Interviewer: What chemical problem does this site pose?

Designer: The target, an ACT domain-containing protein from Planctomycetota, presents strands and loops where greasy side chains lie among charged ones. A binder must cover the former while giving any buried polar groups partners to replace water. All structures and affinity changes here are computed, not measured.

Interviewer: The target sequence is: MRIVKQLAVFLENQPGALLRVTEDLAKNSINILALAVSDTVDHAVVRLVVDEPKKATHLLGEAGVLVVENDLVEVNVANDPGQLTRICKTLETIGSNIEYAYGSAPKDGNSLIYLRIKDAESVLEKLKNEDF

The starting nanobody is: QVQLQESGGGLVQPGGSLRLSCAASGDNFDDYYVGWYRQAPGHQRELVAVKNPGPSTAYTESVKGRFTISRDNARKMVYLQMNSLKPEDTAVYYCNALLDGGASPSGRAEDYWGQGTQVTVSS

Predicted complex (target, then binder):
């Protein structure tokens, strides 16, 4: 369990904007581990988890793409019933709220889940004390 | 619902400074991305600066080093400090607040705009 960076990428809501971002990342051998999109009438916000967040931020900034960061809690979860329930119960016990979550594809019977939580560092410290 | 009201625009000479303020009302302001957009006549609205709920900021290239976005969550305020102003900075400036769909009670992104404040940079 660790803190990782989410890149919040602000794009104009125009055809091809997301394609250009993904092409630039691919050209530089940066893997997208997870993504989620929120859009409005005027623009889109793309949430990315990548394997090299500092390199990606620099690359996108050079291309004129505005990127801000957020902290996420990355959790490795076995793909069996009740594992996510146990995490949610522990968070409820310590009084933490998950704002949102998204995941990656399973690998070797495990999944990486990315949790957006206020005060992620404090929550992570409490979760280490609660046997995670 | 969030309501936004900008202030601090005006006429300034090239090289001058202005500070724009945006007063927000409504719930969950702390969770919003906040930003400043600008629109010059005949142009599309462009994102100038954006700030997450924490320390992360980003700026369009033409304003880097001259403009600073900040926020005061206790007072529900967003600011844009504009230094070394140039004639090309002339535009209507709009405050924006965006609640990410994941943080929204409806599951939808919520996007709110102020009415704008005019900034004019001319000799």
């Amino acid at each position: 369990m660790r803190i990782v960076k989410q890149l919040a990428v602000f794009l104009e809501n125009q055809p091809g904007a997301l394609l250009r971002v993904t092409e630039d990342l691919a050209k530089n051998s940066i893997n997208i581990l997870a993504l989620a999109v929120s859009d409005t009438v005027d623009h889109a916000v793309v949430r990315l988890v990548v394997d090299e967040p500092k390199k990606a931020t620099h690359l996108l900034g050079e291309a004129g793409v505005l990127v801000v960061e957020n902290d996420l809690v990355e959790v490795n979860v076995a793909n069996d019933p009740g594992q996510l329930t146990r995490i949610c119960k522990t968070l409820e016990t310590i009084g933490s709220n998950i704002e949102y979550a998204y995941g990656s594809a399973p690998k070797d019977g495990n999944s990486l889940i990315y949790l957006r939580i206020k005060d992620a560092e404090s929550v992570l410290e409490k979760l280490k004390n609660e046997d995670f | 619902q969030v309501q936004l009201q900008e202030s601090g625009g005006g006429l300034v000479q090239p090289g001058g400074s202005l500070r724009l303020s945006c007063a927000a009302s409504g719930d969950n302001f702390d969770d919003y991305y906040v930003g400043w957009y600008r629109q010059a006549p005949g142009h599309q609205r462009e994102l100038v600066a954006v700030k997450n709920p924490g320390p992360s900021t980003a700026y369009t290239e033409s304003v880097k080093g001259r403009f600073t976005i900040s926020r005061d969550n206790a007072r529900k305020m967003v600011y844009l400090q504009m230094n070394s102003l140039k004639p090309e900075d002339t535009a209507v400036y709009y405050c924006n607040a965006l609640l990410d769909g994941g943080a929204s009670p409806s599951g939808r992104a919520e996007d709110y705009w102020g009415q704008g404040t005019q900034v004019t940079v001319s000799s």

With each chain numbered sequentially, what does isoleucine in place of the binder's Val50, in CDR2, do?

Designer: Predicted affinity falls. Both side chains rest against target Phe10 and Leu66, so the extra carbon finds no new partner, while binder Asn52 loses its hydrogen bond to target Asn70. Valine stays.

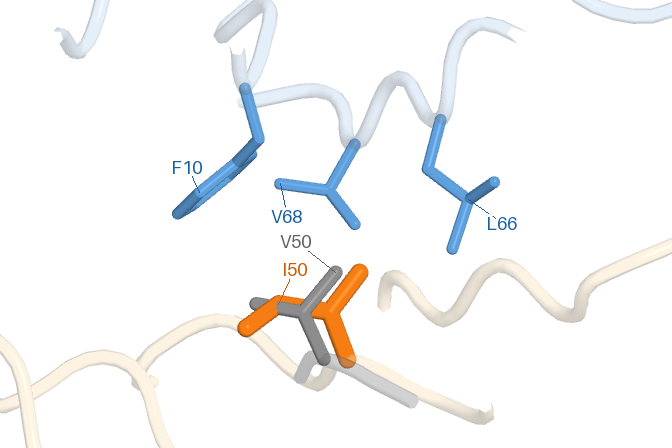
Isoleucine in place of Val50, with the old side chain gray, the new one orange, and target Phe10, Leu66 and Val68 blue. Each close-up shows one of several predicted models, with close polar atoms joined by dashes; the text follows the consensus of the predictions, so the two can differ.

Interviewer: And tryptophan in place of Ala58, also in CDR2?

Designer: Predicted affinity is far lower. Alanine sits against target Leu66, and the mutant has no reliable binding arrangement, perhaps because an indole cannot fit where a methyl does.

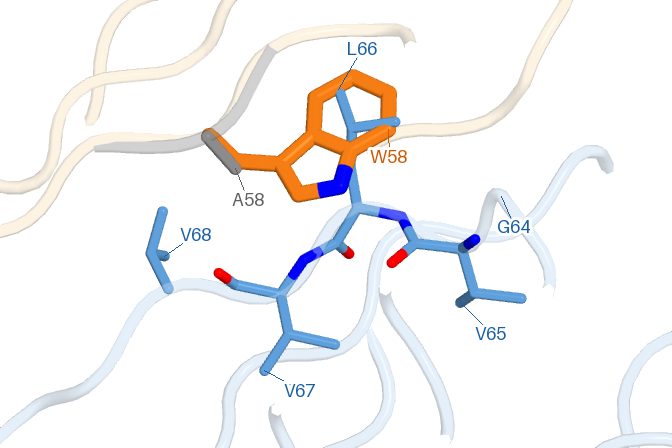
Tryptophan in place of Ala58, overlaid on the parent's pose beside target Leu66, Val67 and Val68.

Interviewer: What about tyrosine in place of Gly101, in CDR3?

Designer: Predicted affinity is about level, so glycine stays. Glycine grazes target Ser38 and Arg47, whereas the ring reaches target Glu99 and Tyr100. Binder Asp100 gains a salt bridge to target Arg116 but nears the like-charged Glu99, and binder Asn52 loses its bond to target Asn70. These changes may cancel.

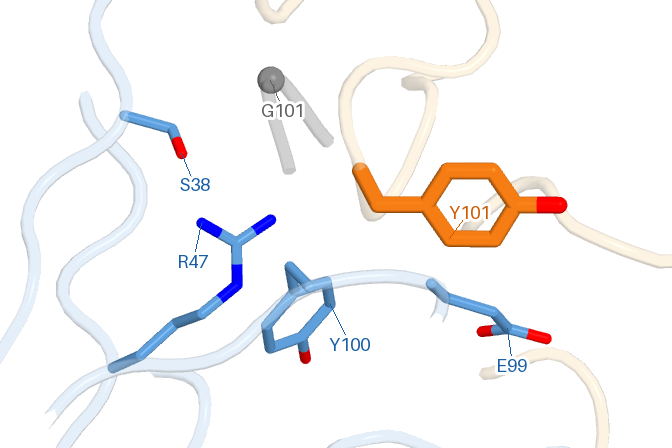
Tyrosine in place of Gly101, with target Ser38, Arg47, Glu99 and Tyr100.

Interviewer: Arginine in place of Tyr59, in CDR2?

Designer: The predicted effect is strongly negative. The mutant cannot be placed with confidence, and since tyrosine only brushes target Leu66, the contacts do not explain why.

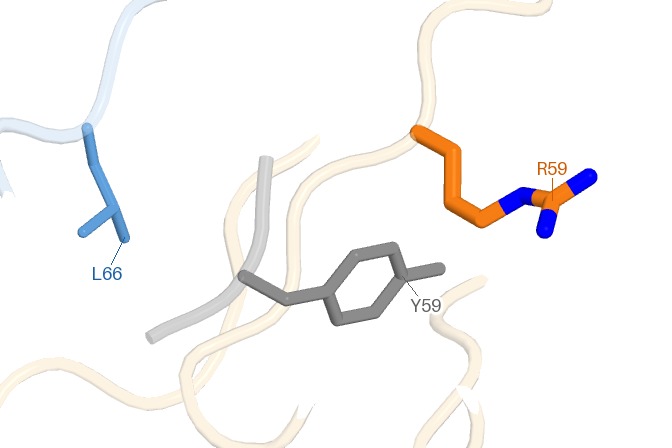
Arginine in place of Tyr59, overlaid on the parent's pose near target Leu66.

Interviewer: How does leucine in place of Ala109, in CDR3, fare?

Designer: Predicted affinity rises sharply, and this mutant becomes the parent. Alanine hardly reaches target Ser38, Asp39 and Thr40. Leucine nestles against target Ser38 and Val45, and its backbone hydrogen-bonds to that of Asp39. Binder Asp100 also gains a hydrogen bond to target Tyr100 and a salt bridge to target Arg116. The longer hydrophobic side chain probably anchors the loop, outweighing lost contacts from binder Asn52 to target Asn70 and binder Leu98 to target Val45.

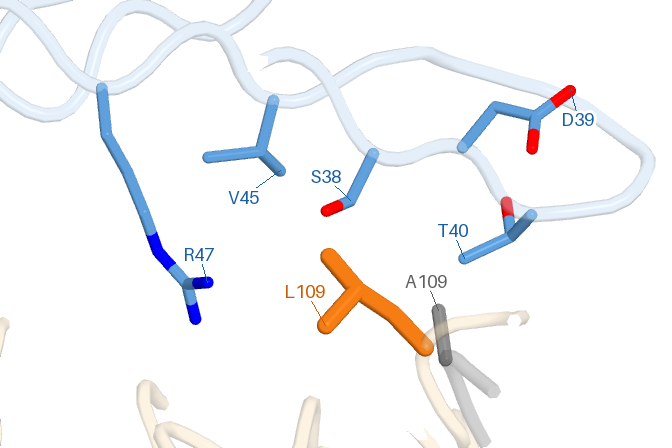
Leucine in place of Ala109, with target Ser38, Asp39 and Val45.

Interviewer: Isoleucine in place of Leu98, in the same loop?

Designer: Predicted affinity hardly moves, and leucine stays. Either isomer touches target Phe10. Hydrogen bonds from binder Gly101 to target Arg47 and binder Arg108 to target Thr40 disappear without evident cost.

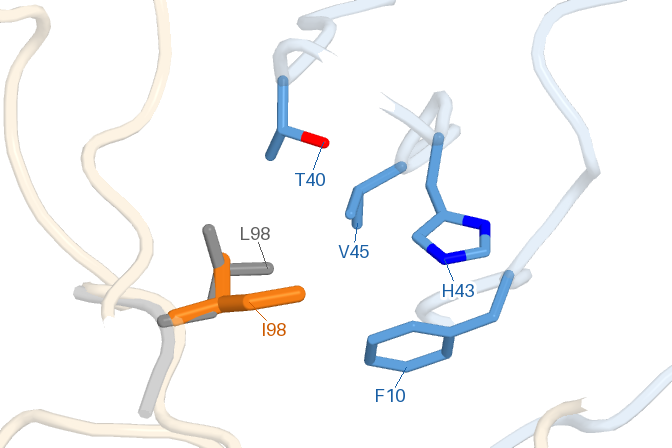
Isoleucine in place of Leu98, with target Phe10, Thr40, His43 and Val45.

Interviewer: What happens with arginine in place of Ser56, in CDR2?

Designer: Predicted affinity falls steeply. Serine lies against target Val68 and Glu69 and hydrogen-bonds to the Glu69 backbone. Arginine forms salt bridges with target Glu69 and Asp71, but gives up that bond and the Val68 contact, and approaches the target's positive Lys5. Binder Asp100 also loses its bridge to target Arg116. The new charge pairs seem a poor trade for serine's close fit.

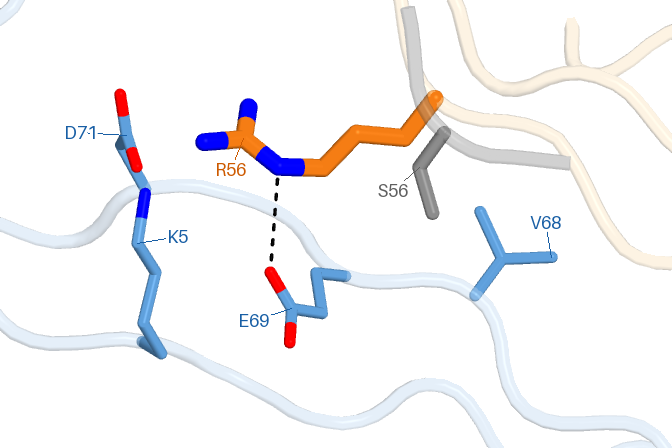
Arginine in place of Ser56, with target Lys5, Val68, Glu69 and Asp71.

Interviewer: And glutamate in place of Gly102, in CDR3?

Designer: The predicted effect is positive, making this the new parent. Both residues merely skim target Glu99 and Tyr100. Binder Leu98 replaces binder Asp111 against target Thr40, and binder Tyr33 leaves target Phe10, but no contact clearly accounts for the gain.

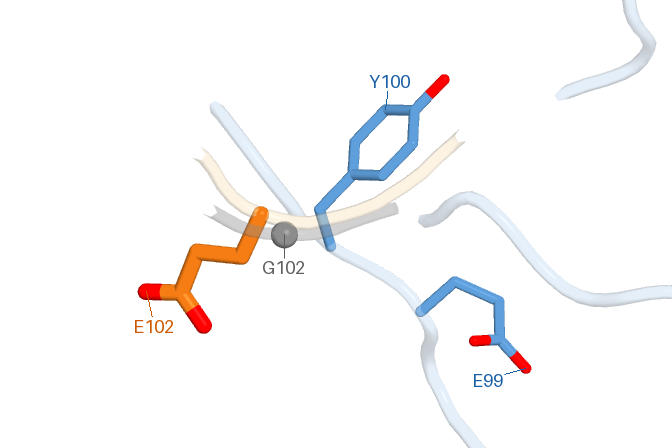
Glutamate in place of Gly102, near target Glu99 and Tyr100.

Interviewer: Proline in place of Thr57, in CDR2?

Designer: Predicted affinity is lower. Neither residue makes much contact with target Val67 or Val68, and binder Tyr33 even regains target Phe10. Proline restricts the backbone and removes an amide hydrogen, so the cost may lie within the nanobody.

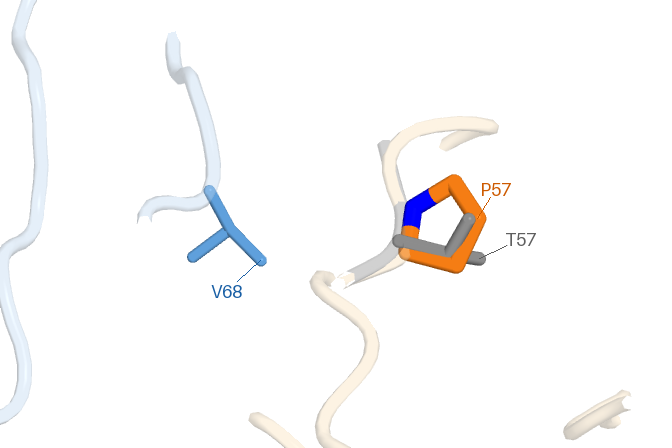
Proline in place of Thr57, near target Val68.

Interviewer: What about glutamate in place of Asp100, in CDR3?

Designer: The mutation lowers predicted affinity. Aspartate forms salt bridges with both Arg47 and Arg116 of the target and hydrogen-bonds to its Tyr100. Glutamate keeps the latter two partners but holds Arg47 only through a backbone hydrogen bond. Binder Gly101 and Gly107 also lose their backbone bonds to target Arg47 and Asp39, suggesting that the extra length displaces the loop.

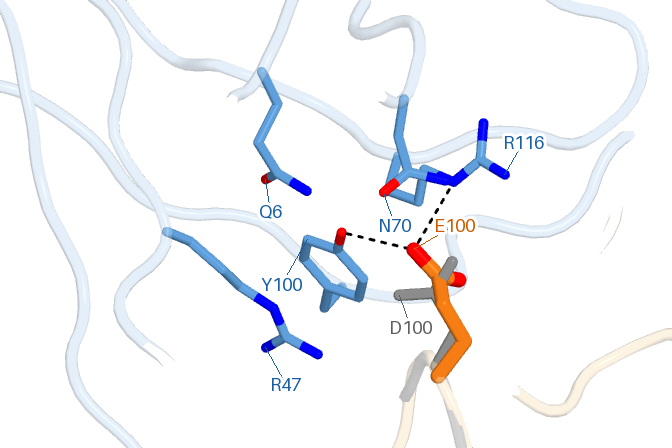
Glutamate in place of Asp100, with target Arg47, Tyr100 and Arg116.

Interviewer: And tryptophan in place of Val50 together with methionine in place of Asp100?

Designer: Predicted affinity is much lower, and no dependable complex emerges. Tryptophan may crowd target Phe10 and Leu66, and neutral methionine cannot replace aspartate's salt bridges, but their shares of the loss cannot be separated.

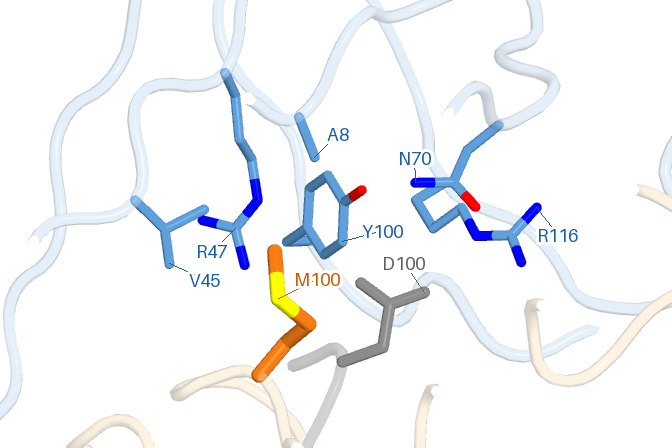
Methionine in place of Asp100, with target Arg47, Tyr100 and Arg116.

Interviewer: How about leucine in place of Asp31, in CDR1, with serine in place of Pro53, in CDR2?

Designer: Predicted affinity rises, and both mutations join the parent. Aspartate pairs with target Lys118; leucine instead lies against that lysine and target Glu99, while binder Asp30 takes over the salt bridge. Proline grazes target Asn70, and serine has no lasting contact. In the binder's framework, Tyr37 gains contact with target Asp42, and Leu47 with target His43. Added packing with the charge pair preserved could explain the gain, though neither mutation can be credited alone.

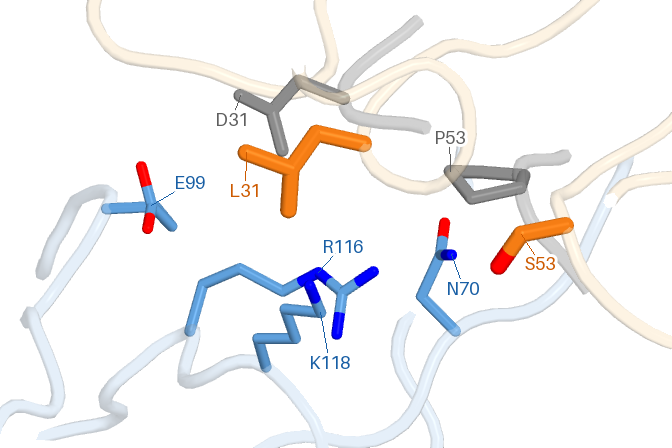
Leucine in place of Asp31 and serine in place of Pro53, with target Asn70, Glu99 and Lys118.

Interviewer: Lysine in place of Asn52, in CDR2?

Designer: The predicted effect is large and negative. Asparagine hydrogen-bonds to the backbone of target Glu69, and a long, charged lysine may not fit that spacing. The mutant's placement is too uncertain to tell.

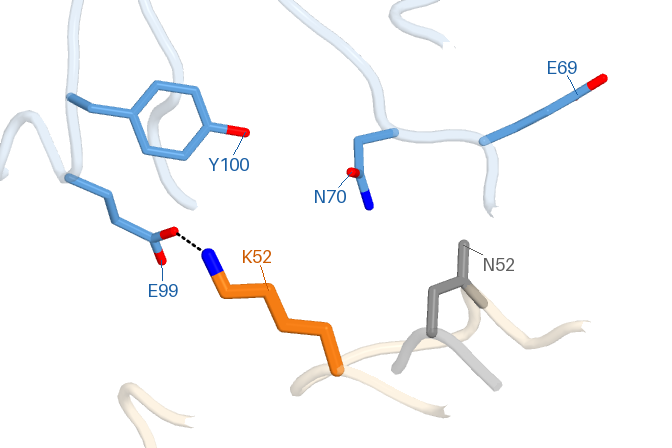
Lysine in place of Asn52, with target Glu69, Asn70, Glu99 and Tyr100.

Interviewer: What does asparagine in place of Asp30, in CDR1, do?

Designer: Predicted affinity is essentially unchanged, and aspartate stays. The neutral amide loses the salt bridge and nearly all contact with target Lys118, so that pairing apparently contributes little.

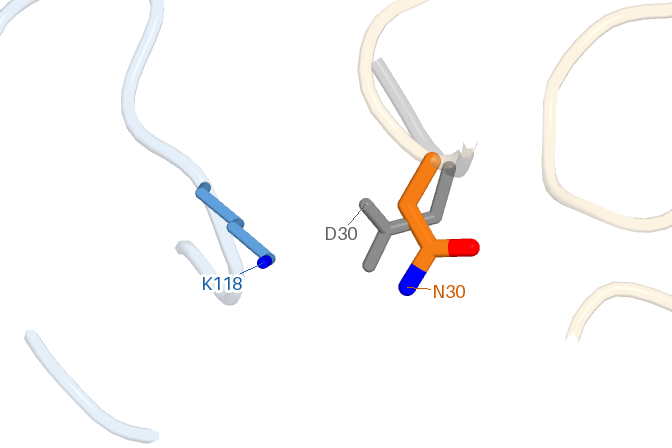
Asparagine in place of Asp30, near target Lys118.

Interviewer: And phenylalanine in place of Ser56?

Designer: Predicted affinity falls a long way, with no convincing bound arrangement. The ring lacks serine's hydroxyl and is far bulkier. As with arginine, a large side chain seems unsuited to lying beside target Val68 and Glu69.

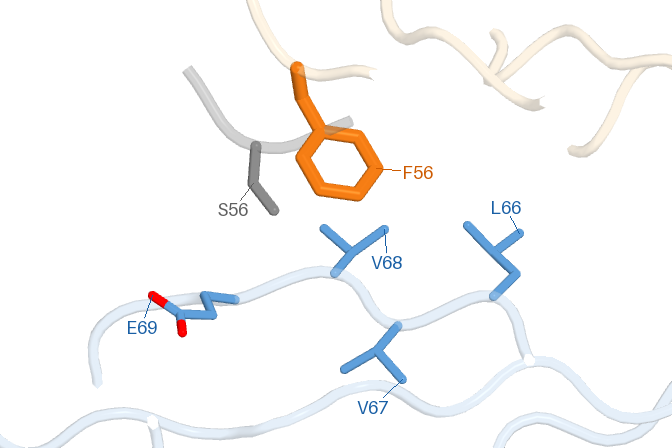
Phenylalanine in place of Ser56, with target Leu66, Val67, Val68 and Glu69.

Interviewer: Glycine in place of Tyr33, in CDR1, plus asparagine in place of Gly101?

Designer: Together they make predicted affinity far lower and leave the complex uncertain. Tyrosine covers target Ala8, Val68 and Asn70 and hydrogen-bonds to that asparagine, while glycine offers no side chain. The other mutation might disturb the backbone bond from binder Gly101 to target Arg47. Either or both could be responsible.

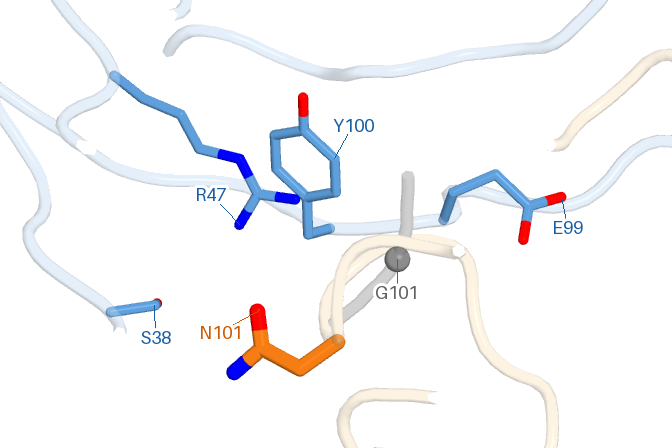
Asparagine in place of Gly101, overlaid on the parent's pose with target Ser38, Arg47, Glu99 and Tyr100.

Interviewer: What does isoleucine in place of Val50 do on this parent?

Designer: Predicted affinity holds roughly steady, so valine stays. Both residues touch target Phe10. The bond from binder Asn52 to target Asn70 is already absent, which may be why the earlier penalty does not recur.

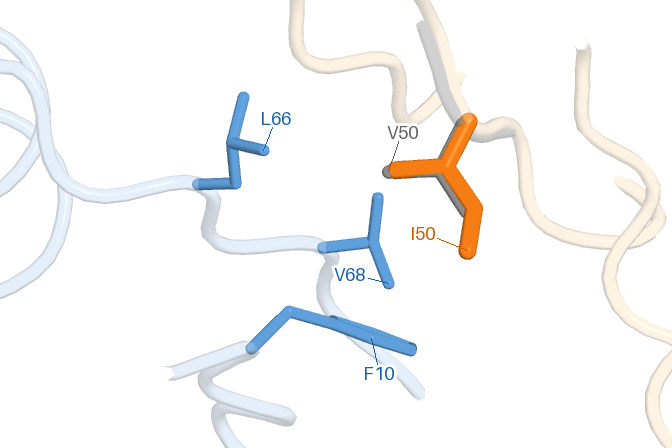
Isoleucine in place of Val50, with target Phe10, Leu66 and Val68.

Interviewer: Which design comes out best?

Designer: The one with leucine in place of Ala109, glutamate in place of Gly102, leucine in place of Asp31 and serine in place of Pro53. Its predicted affinity is far higher than the starting nanobody's, and its interface is modelled with confidence.

Its sequence is: QVQLQESGGGLVQPGGSLRLSCAASGDNFDLYYVGWYRQAPGHQRELVAVKNSGPSTAYTESVKGRFTISRDNARKMVYLQMNSLKPEDTAVYYCNALLDGEASPSGRLEDYWGQGTQVTVSS

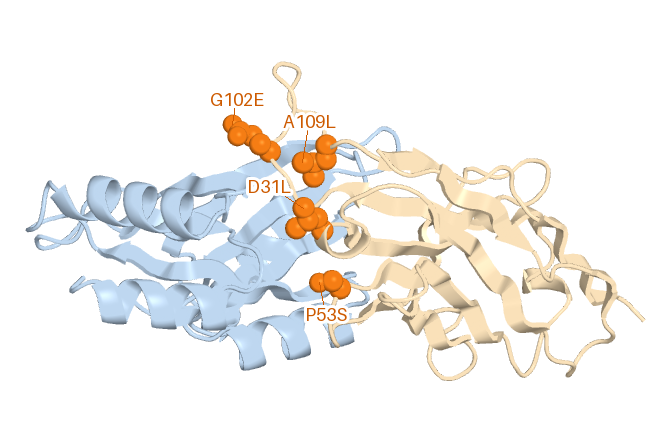
The final complex, with the target pale blue, the binder pale orange and the mutated side chains as orange spheres.

Interviewer: So what does this target want from a binder?

Designer: In CDR3, the predictions favor a hydrophobic leucine at 109 against target Ser38, Val45 and Arg47, backbone pairing with target Asp39, and a short aspartate at 100 bridging target Arg47 and Arg116. They also favor glutamate at 102, for unclear reasons, and Leu31 with Ser53 as a pair.

Along the target strand from Leu66 to Asn70, they favor compact CDR2 residues: Asn52 and Ser56 for hydrogen bonds to the target backbone, and Ala58 for close packing. The binder's aromatic Tyr33 and aliphatic Leu47 and Val50 cover the neighboring hydrophobic surface.

They argue against long or bulky side chains at binder positions 52, 56 and 58, proline at 57, arginine at 59 and a longer acid at 100. On this surface, a close fit appears to matter more than extra salt bridges.